Editing a nanobody against CcmA

The target is the cell shape determination protein CcmA, from the Bacteroidota/Chlorobiota group: MSIITAGTICEGKLRSPGSIRIEGRIVGEIVAAQTVSIGSSGEVEGNVSAKTVTVGGKVSGGVLAQEKLVFESKAVVRGDVRAAKLVIDEGALFDGKCIMSDSKGMPSQIGSEVKPDLRRPDQK

The starting nanobody, numbered sequentially along its chain: DVQLQESGGGLVQAGGSLRLSCAASGSSFPIIEMGWWRQAPGKEREFVARIGFFEPPVLADSVKGRFTISIDSAENTLALQMNRLKPEDTAVYYCFAEGMGDYWGQGTQVTVSS

Predicted complex (target, then binder):
Amino acid sequence: MSIITAGTICEGKLRSPGSIRIEGRIVGEIVAAQTVSIGSSGEVEGNVSAKTVTVGGKVSGGVLAQEKLVFESKAVVRGDVRAAKLVIDEGALFDGKCIMSDSKGMPSQIGSEVKPDLRRPDQK
Amino acid sequence: DVQLQESGGGLVQAGGSLRLSCAASGSSFPIIEMGWWRQAPGKEREFVARIGFFEPPVLADSVKGRFTISIDSAENTLALQMNRLKPEDTAVYYCFAEGMGDYWGQGTQVTVSS
Repeated sequence: MSIITAGTICEGKLRSPGSIRIEGRIVGEIVAAQTVSIGSSGEVEGNVSAKTVTVGGKVSGGVLAQEKLVFESKAVVRGDVRAAKLVIDEGALFDGKCIMSDSKGMPSQIGSEVKPDLRRPDQK
Repeated sequence: DVQLQESGGGLVQAGGSLRLSCAASGSSFPIIEMGWWRQAPGKEREFVARIGFFEPPVLADSVKGRFTISIDSAENTLALQMNRLKPEDTAVYYCFAEGMGDYWGQGTQVTVSS
């Protein structure tokens, strides 16, 4: 389990074969094989992918939860999400599209609206 | 661990069409982007197209209007539809996926004859 503590600011890609707990601020991408948990003080600007994602703080970007996505009561999520199950606690704020899916890891396009492309075309 | 398997390559006359497919198997780790790159003999590998969960489809300028990238949800495969093929499209085409790491297929040969 990896923990990004409150007050930490990270810019880039964070990839873990396990689970990640976010209490700080991340600008970039988060990919975990198991769980990403964003605490009430956690902020993510970018994309989050895991089997299970629990949001207690702020996410501005996309969320892919292969199995389950939970928005806790103080969650603020702006962007598009994909999940097999979605649980939204009373008080959570979600502004975006939700696609319910049981697809196994294949990418699919969420929304046809253009977002800034942060990746270069010549990336391997 | 993710394994990628390309299919659909072959020999085709200029002006013709081919459809490449790529199936992903192995790990259940989320795949967040897939795409196609190609390499002609004696040249550097070049980007062709990509599609992802978080991004709209992007095609290289050299193939816009002729190639289309899509996900075939019925077959759960990545596809590249290549129309109005030219001899300069001759290359080995590689499937690419991004997830826990970067994954590449073994490649499929596309040969476009005059």

All structures and binding changes here are computed predictions, not laboratory measurements.

Step 1. Q: The starting binder has no reliable pose, so its CDR3 residue M100 has no assignable contacts. Does M100H improve predicted binding, or is it a liability? A: It improves predicted binding and gives us the working design. H100 rests against target S16, P17 and A33. Its compact, polar ring may suit this patch better than a long, flexible methionine.

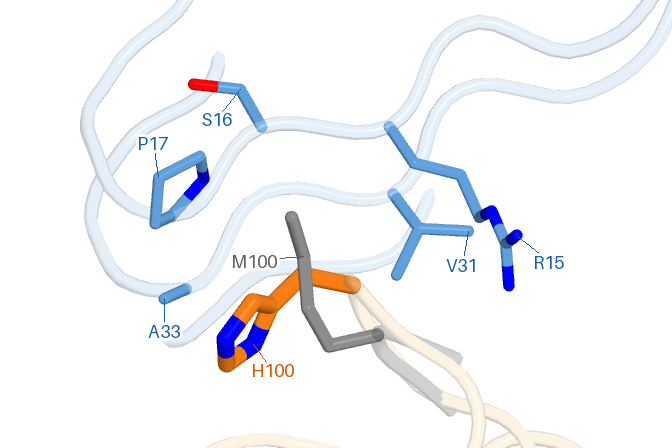
M100H beside target R15, S16, P17 and A33, with the old side chain gray, the new one orange and target residues blue. Here and below, any dashes link polar atoms that lie close in one sampled model; the text follows the consensus of the predictions, so the two can differ.

Step 2. Q: Binder P30 in CDR1 lies against target S49, A50 and Q66, while G52 in CDR2 grazes target Q109. How does P30V/G52R affect the bound state? A: The modelled complex is stabilised, and both edits stay. V30 still meets target S49 and A50, and R52 forms a salt bridge with target E29, despite the nearby positive K13 and K124. Target M106 trades its contacts with binder A24 and N76 for binder F53. The charge pair plausibly helps, though neither edit is tested alone.

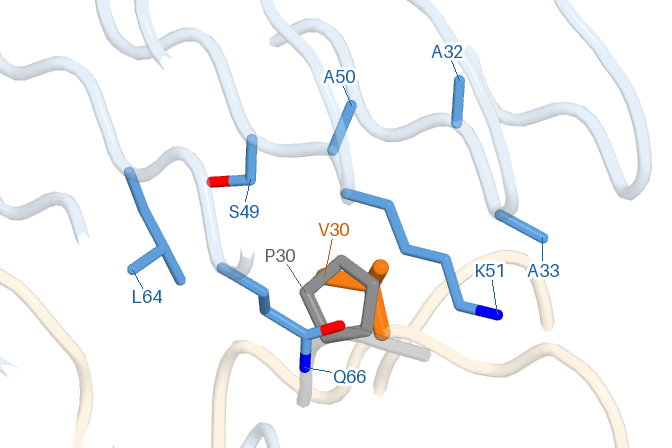
P30V near target S49, A50 and Q66.

Step 3. Q: Binder S28 brushes target A33, Q34 and K51; binder I32 touches target V31; and binder F53 sits among target L64, R82 and M106 to S108. Is S28Y/I32R/F53H a gain, a loss or neutral? A: A large predicted loss, so we discard it. The binder can no longer be placed reliably. Putting charge and polarity at hydrophobic contacts may be responsible.

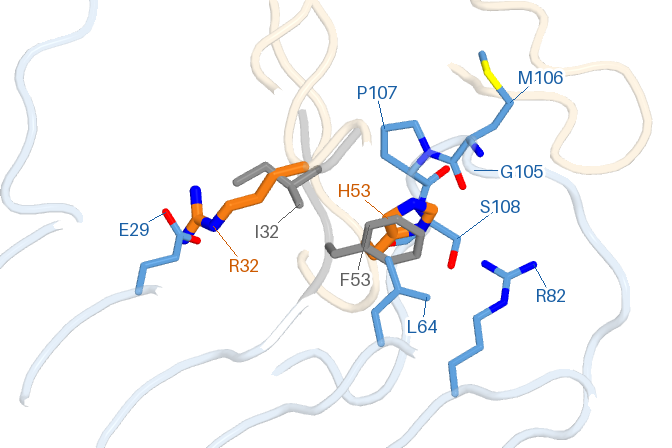
F53H and I32R laid onto the earlier pose, near target E29, L64, R82 and M106.

Step 4. Q: Binder V30 rests on target S49 and A50. Does V30S help binding or hurt it? A: It hurts predicted binding, so valine stays. S30 keeps both contacts and adds a hydrogen bond to target Q66, but binder F54 leaves target L64. The new bond apparently fails to repay the lost nonpolar packing.

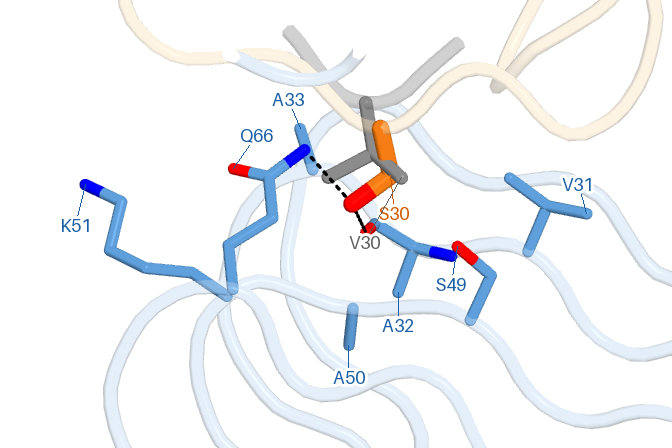
V30S with target S49, A50 and Q66.

Step 5. Q: In CDR2, F53 contacts target L64, R82 and M106 to S108, while binder E55 just reaches target Q109. What does F53Y/E55Y do to the bound state? A: It is predicted to stabilise it, and both edits join the working design. Y53 keeps the old contacts, adds target I110 and hydrogen bonds to the target M106 backbone. Y55 lies along target K115, P116 and D117, and binder R50 and V58 gain target R119 and D117 respectively. Together the tyrosines seem to hold this long target loop more fully.

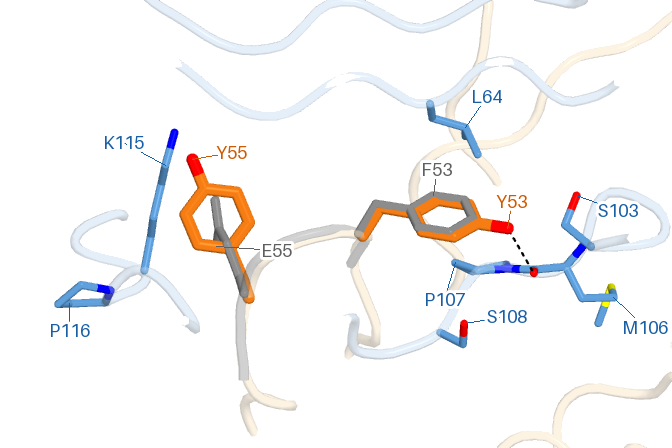
F53Y and E55Y among target L64, M106, P107, K115 and P116.

Step 6. Q: Binder I32 touches target V31, binder H100 meets target S16, P17 and A33, and binder G101 skims target R15. Would you label I32Y/H100V/G101Y gain, loss or neutral? A: Loss, by prediction, and it is dropped. The binder adopts a different pose, with Y32 on target L64 and Q66, and V100 on target G62, D80 and V81. Y101 hydrogen bonds to target D80 and touches target I99. These contacts apparently cannot replace the original ones.

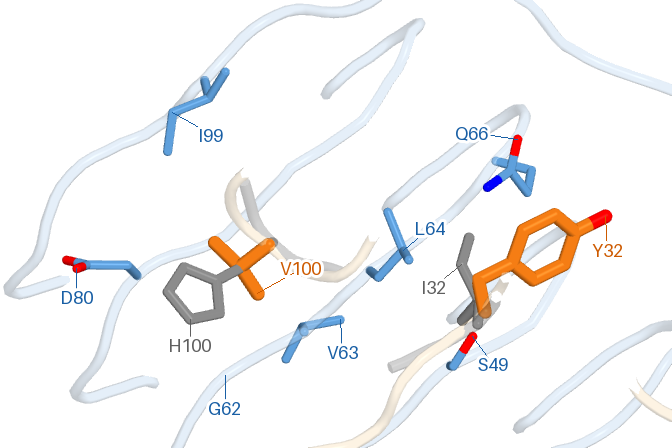
H100V and I32Y near target G62, L64, Q66 and D80, with the old binder laid onto the new pose.

Step 7. Q: In CDR1, I32 leans on target V31, and binder E33 forms a salt bridge with target R119. Is I32Y/E33L an improvement or a liability? A: A severe predicted liability, so the working design stands. No dependable pose emerges. Leucine cannot pair with arginine's charge, and tyrosine may fit poorly at 32, but the effects cannot be separated.

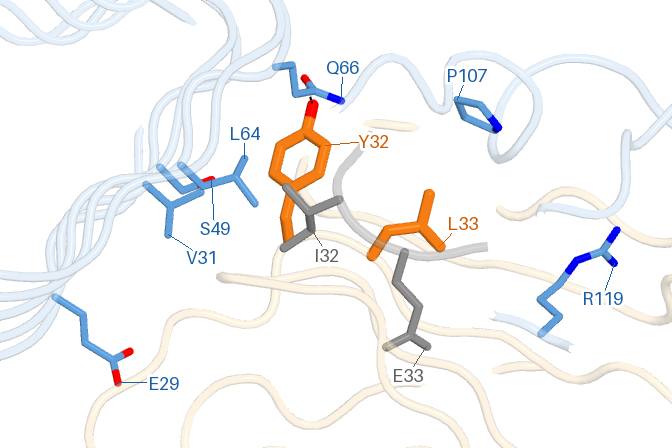
I32Y and E33L near target E29, V31 and R119.

Step 8. Q: Binder H100 sits against target S16, P17 and A33. How would you characterise the impact of H100V alone on the bound state? A: Predicted stability is about the same, and histidine stays. V100 contacts target S16, A32 and A33, while binder S28 loses a hydrogen bond to target Q34. The patch seems to accept either compact side chain.

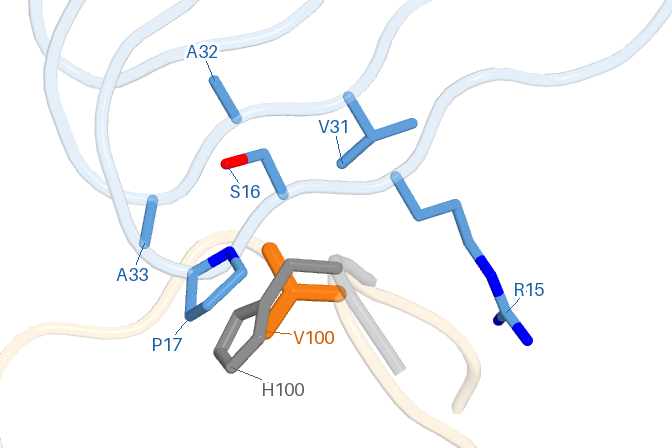
H100V beside target S16, P17, A32 and A33.

Step 9. Q: M34 in CDR1 presses against target M106 and P107. Is M34V gain, loss or neutral? A: Neutral in the prediction, and it is not adopted. V34 keeps both partners. Binder N76 gains a hydrogen bond to the target M106 backbone, while binder Y53 and I71 lose some packing on that loop, so the changes may cancel.

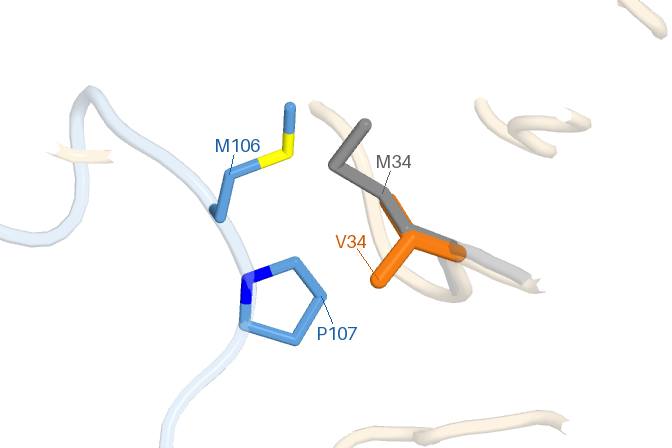
M34V against target M106 and P107.

Step 10. Q: Binder V30 touches target A33, S49, A50 and Q66. Salt bridges join binder E33 to target R119, and D102 in CDR3 to target R15 and K124. Does V30T/E33M/D102E strengthen binding or weaken it? A: It weakens predicted binding greatly and is rejected. The pose becomes uncertain. Removing one acid, lengthening another and making position 30 more polar could each contribute.

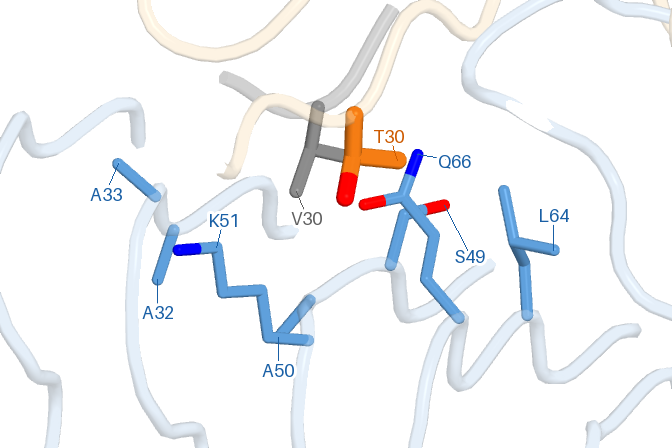
V30T laid onto the earlier pose, near target A33, S49, A50 and Q66.

Step 11. Q: Binder E33 pairs with target R119, and binder G101 grazes target R15. F54 in CDR2 covers target N47, G62 to L64 and I110, and shares a backbone hydrogen bond with target K115. How does the bound state respond to E33D/F54L/G101S? A: The modelled complex is strongly destabilised, and nothing is kept. D33 loses the salt bridge, L54 retains only target G62 and I110, and S101 adds no firm contact. Binder I31 and Y53 find new hydrogen bonds to the target backbone, but the shorter acid and the missing ring probably cost more.

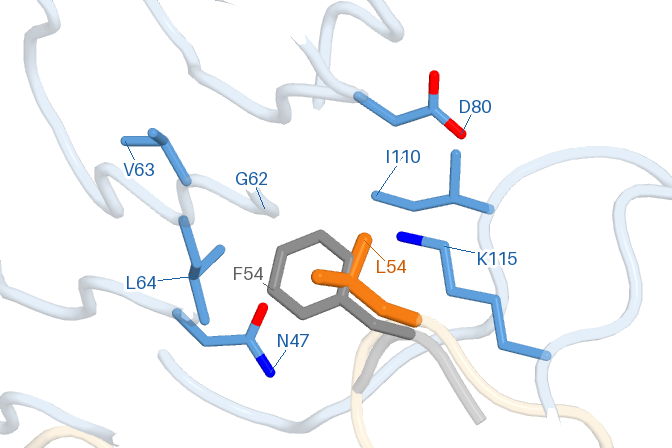
F54L among target N47, G62, L64 and I110.

Step 12. Q: Binder I32 still rests on target V31, and binder H100 on target S16, P17 and A33. Which label fits I32Y/H100V: gain, loss or neutral? A: A large predicted loss, and we set it aside. Y32 moves to target L64, and V100 to target G62, D80 and V81. Since H100V alone is neutral, I32Y is the likely cause, perhaps because its bulk displaces the binder.

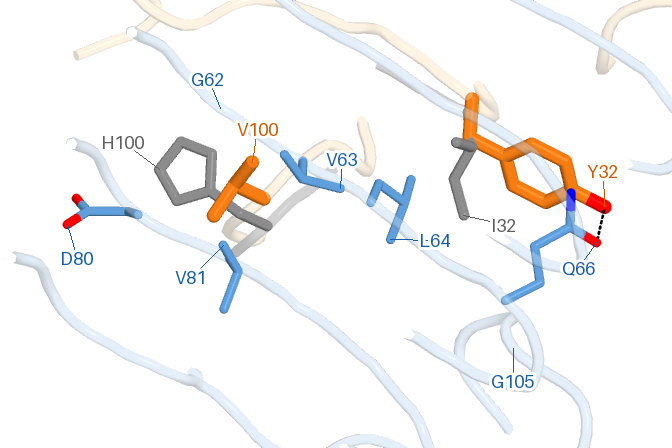
H100V and I32Y near target G62, L64, D80 and V81, with the old binder laid onto the new pose.

Step 13. Q: V58 in CDR2 contacts target D117, while binder H100 meets target S16, P17 and A33, and binder G101 brushes target R15. Does V58K/H100V/G101Y improve binding, or is it a liability? A: It improves predicted binding and becomes the working design. K58 lies against target D122. V100 keeps histidine's partners and adds a backbone hydrogen bond to target R15, while Y101 only skims target R15 and P17. That bond and a lysine near an acid may help, but the contacts explain the gain poorly, since the salt bridge from binder E33 to target R119 is among those lost.

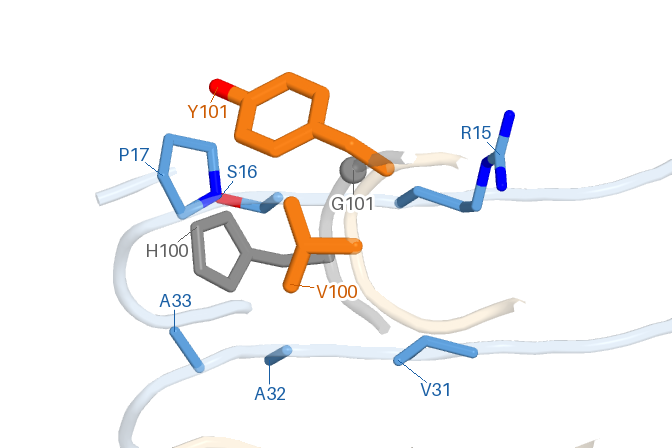
H100V and G101Y beside target R15, S16, P17 and A33.

Step 14. Q: Binder I32 touches target V31. Binder Y55 now only brushes target N47 and V114, and binder P56 just reaches the latter. What is the impact of I32L/Y55T/P56M on the bound state? A: It is predicted to be destabilised, so the edits are dropped. The pose shifts, with L32 on target V31 and S49, M56 on target V114, and T55 faintly touching target Q109. The edited residues gain packing overall, so their contacts do not explain the loss.

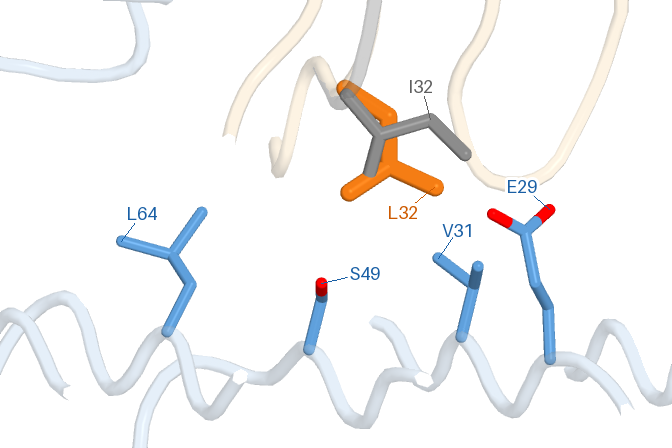
I32L near target E29, V31, S49 and L64.

Step 15. Q: S28 in CDR1 hydrogen bonds to target K51, and binder I32 sits on target V31. Gain, loss or neutral for S28D/I32Y? A: A predicted loss, leaving the working design unchanged. D28 hardly reaches target K51, and Y32 stays on target V31. Binder Y55 gains a hydrogen bond to target N47, but binder E98 loses its salt bridge to target R15. Tyrosine may again be disturbing its neighbours, though it is not isolated here.

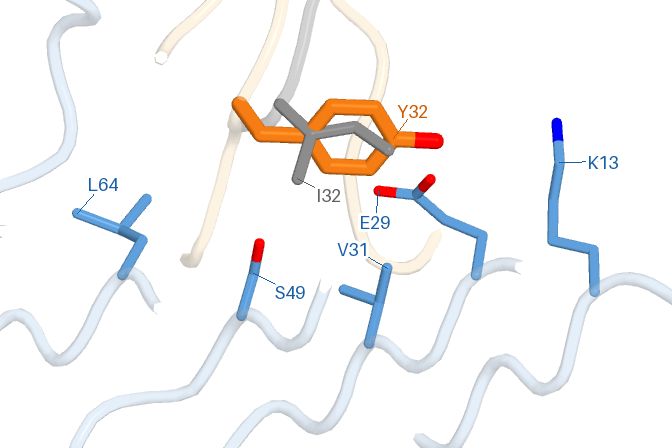
I32Y near target K13, E29 and V31.

Step 16. Q: Binder F54 covers target N47, G62 to L64 and D80; binder Y55 grazes target N47 and V114; and binder D102 pairs with target R15. Does F54M/Y55W/D102E help or hinder binding? A: It sharply hinders predicted binding and is discarded. In a shifted pose, M54 keeps only target G62 and D80, W55 moves to target R119 and Q123, and E102 has no steady partner. Binder E98 also loses its salt bridge to target K13. Reduced packing at 54 and broken charge pairs are plausible causes.

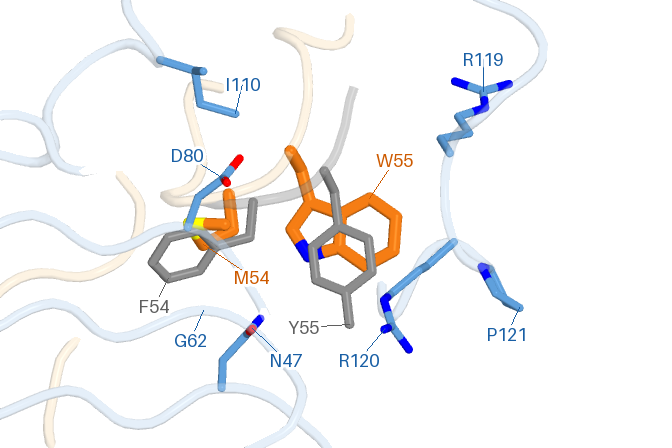
F54M and Y55W with target G62, D80 and R119.

Step 17. Q: Binder S28 hydrogen bonds to target K51, the binder F29 backbone bonds to target Q66, and binder M34 meets target M106 and P107. How does S28D/F29A/M34V affect the bound state? A: The modelled complex is stabilised, and all three edits are carried forward. As the pose shifts, D28 forms a salt bridge with target K104, and the backbones of D28 and A29 both bond to target Q66. V34 keeps methionine's partners, and binder N76 and L78 engage target M106, while binder I32 loosens from target V31. M34V alone is neutral in step 9, so the new charge pair or the smaller residue at 29 may matter more.

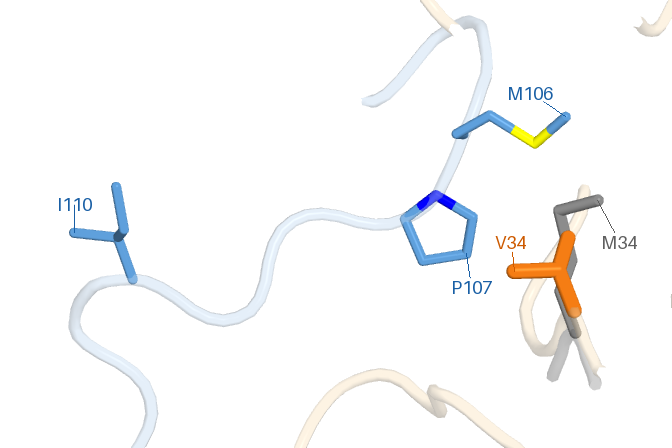
M34V beside target M106, P107 and I110.

Step 18. Q: Binder I32 now lightly touches target E29, V31, S49 and P107, while binder V100 fits against target S16, P17, A32 and A33. Is I32Y/V100L a gain, a loss or neutral? A: A predicted loss, and it is not kept. Y32 contacts target V31, while L100 retains only target S16 and P17. Either larger side chain may spoil the fit.

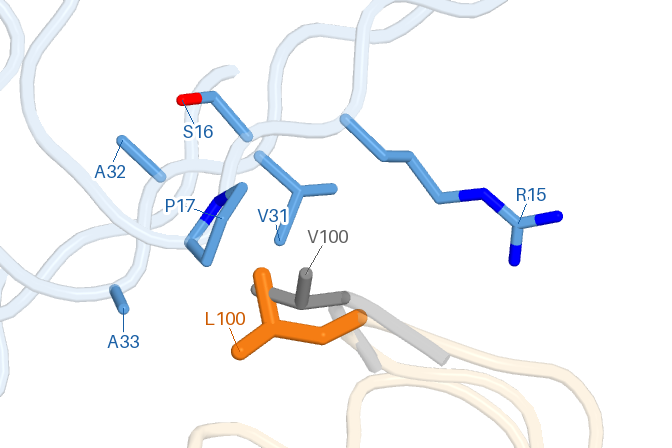
V100L beside target S16, P17, A32 and A33.

The best design is the one from step 17, predicted to bind far better than the start: DVQLQESGGGLVQAGGSLRLSCAASGSDAVIIEVGWWRQAPGKEREFVARIRYFYPPKLADSVKGRFTISIDSAENTLALQMNRLKPEDTAVYYCFAEGVYDYWGQGTQVTVSS

Relative to the starting nanobody, it carries S28D/F29A/P30V/M34V/G52R/F53Y/E55Y/V58K/M100V/G101Y.

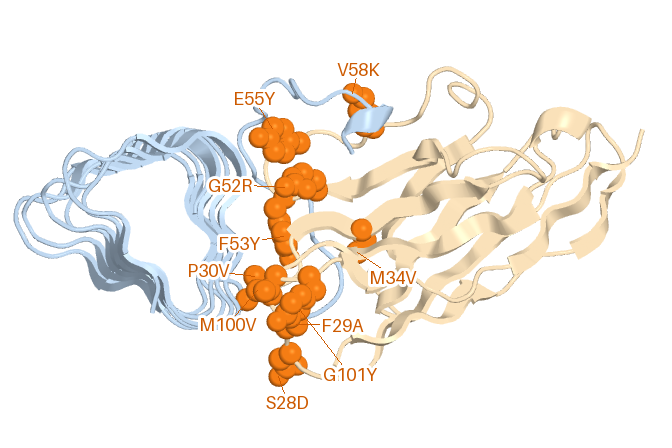
The whole final complex, with the target pale blue, the binder pale orange and side chains that differ from the start as orange spheres.

What does CcmA want from a binder? The predictions favor an aromatic run in CDR2: Y53 against target L64, R82 and P107, F54 across target N47 and G62 to L64, and Y55 along target K115 to D117. They also favor compact side chains nearby, with binder V30 on target S49 and A50, and binder V100 on target S16, P17 and A33. Histidine serves about as well at 100 when compared directly, and binder position 34 accepts methionine or valine against target M106 and P107.

Around this packing, the favored design matches charges. Binder D28, E33, E98 and D102 pair with target K104, R119, K13 and R15 respectively, while binder R50 and R52 pair with target D117 and E29.

The predictions favor keeping binder I32, since every variant with tyrosine, arginine or leucine there fares worse. They also argue against replacing binder E33, F54 or D102, even with similar residues. Those warnings all come from combined edits, so each position's share is uncertain. The warning against serine at 30 rests on a single edit, and it shows that an extra hydrogen bond need not improve predicted binding.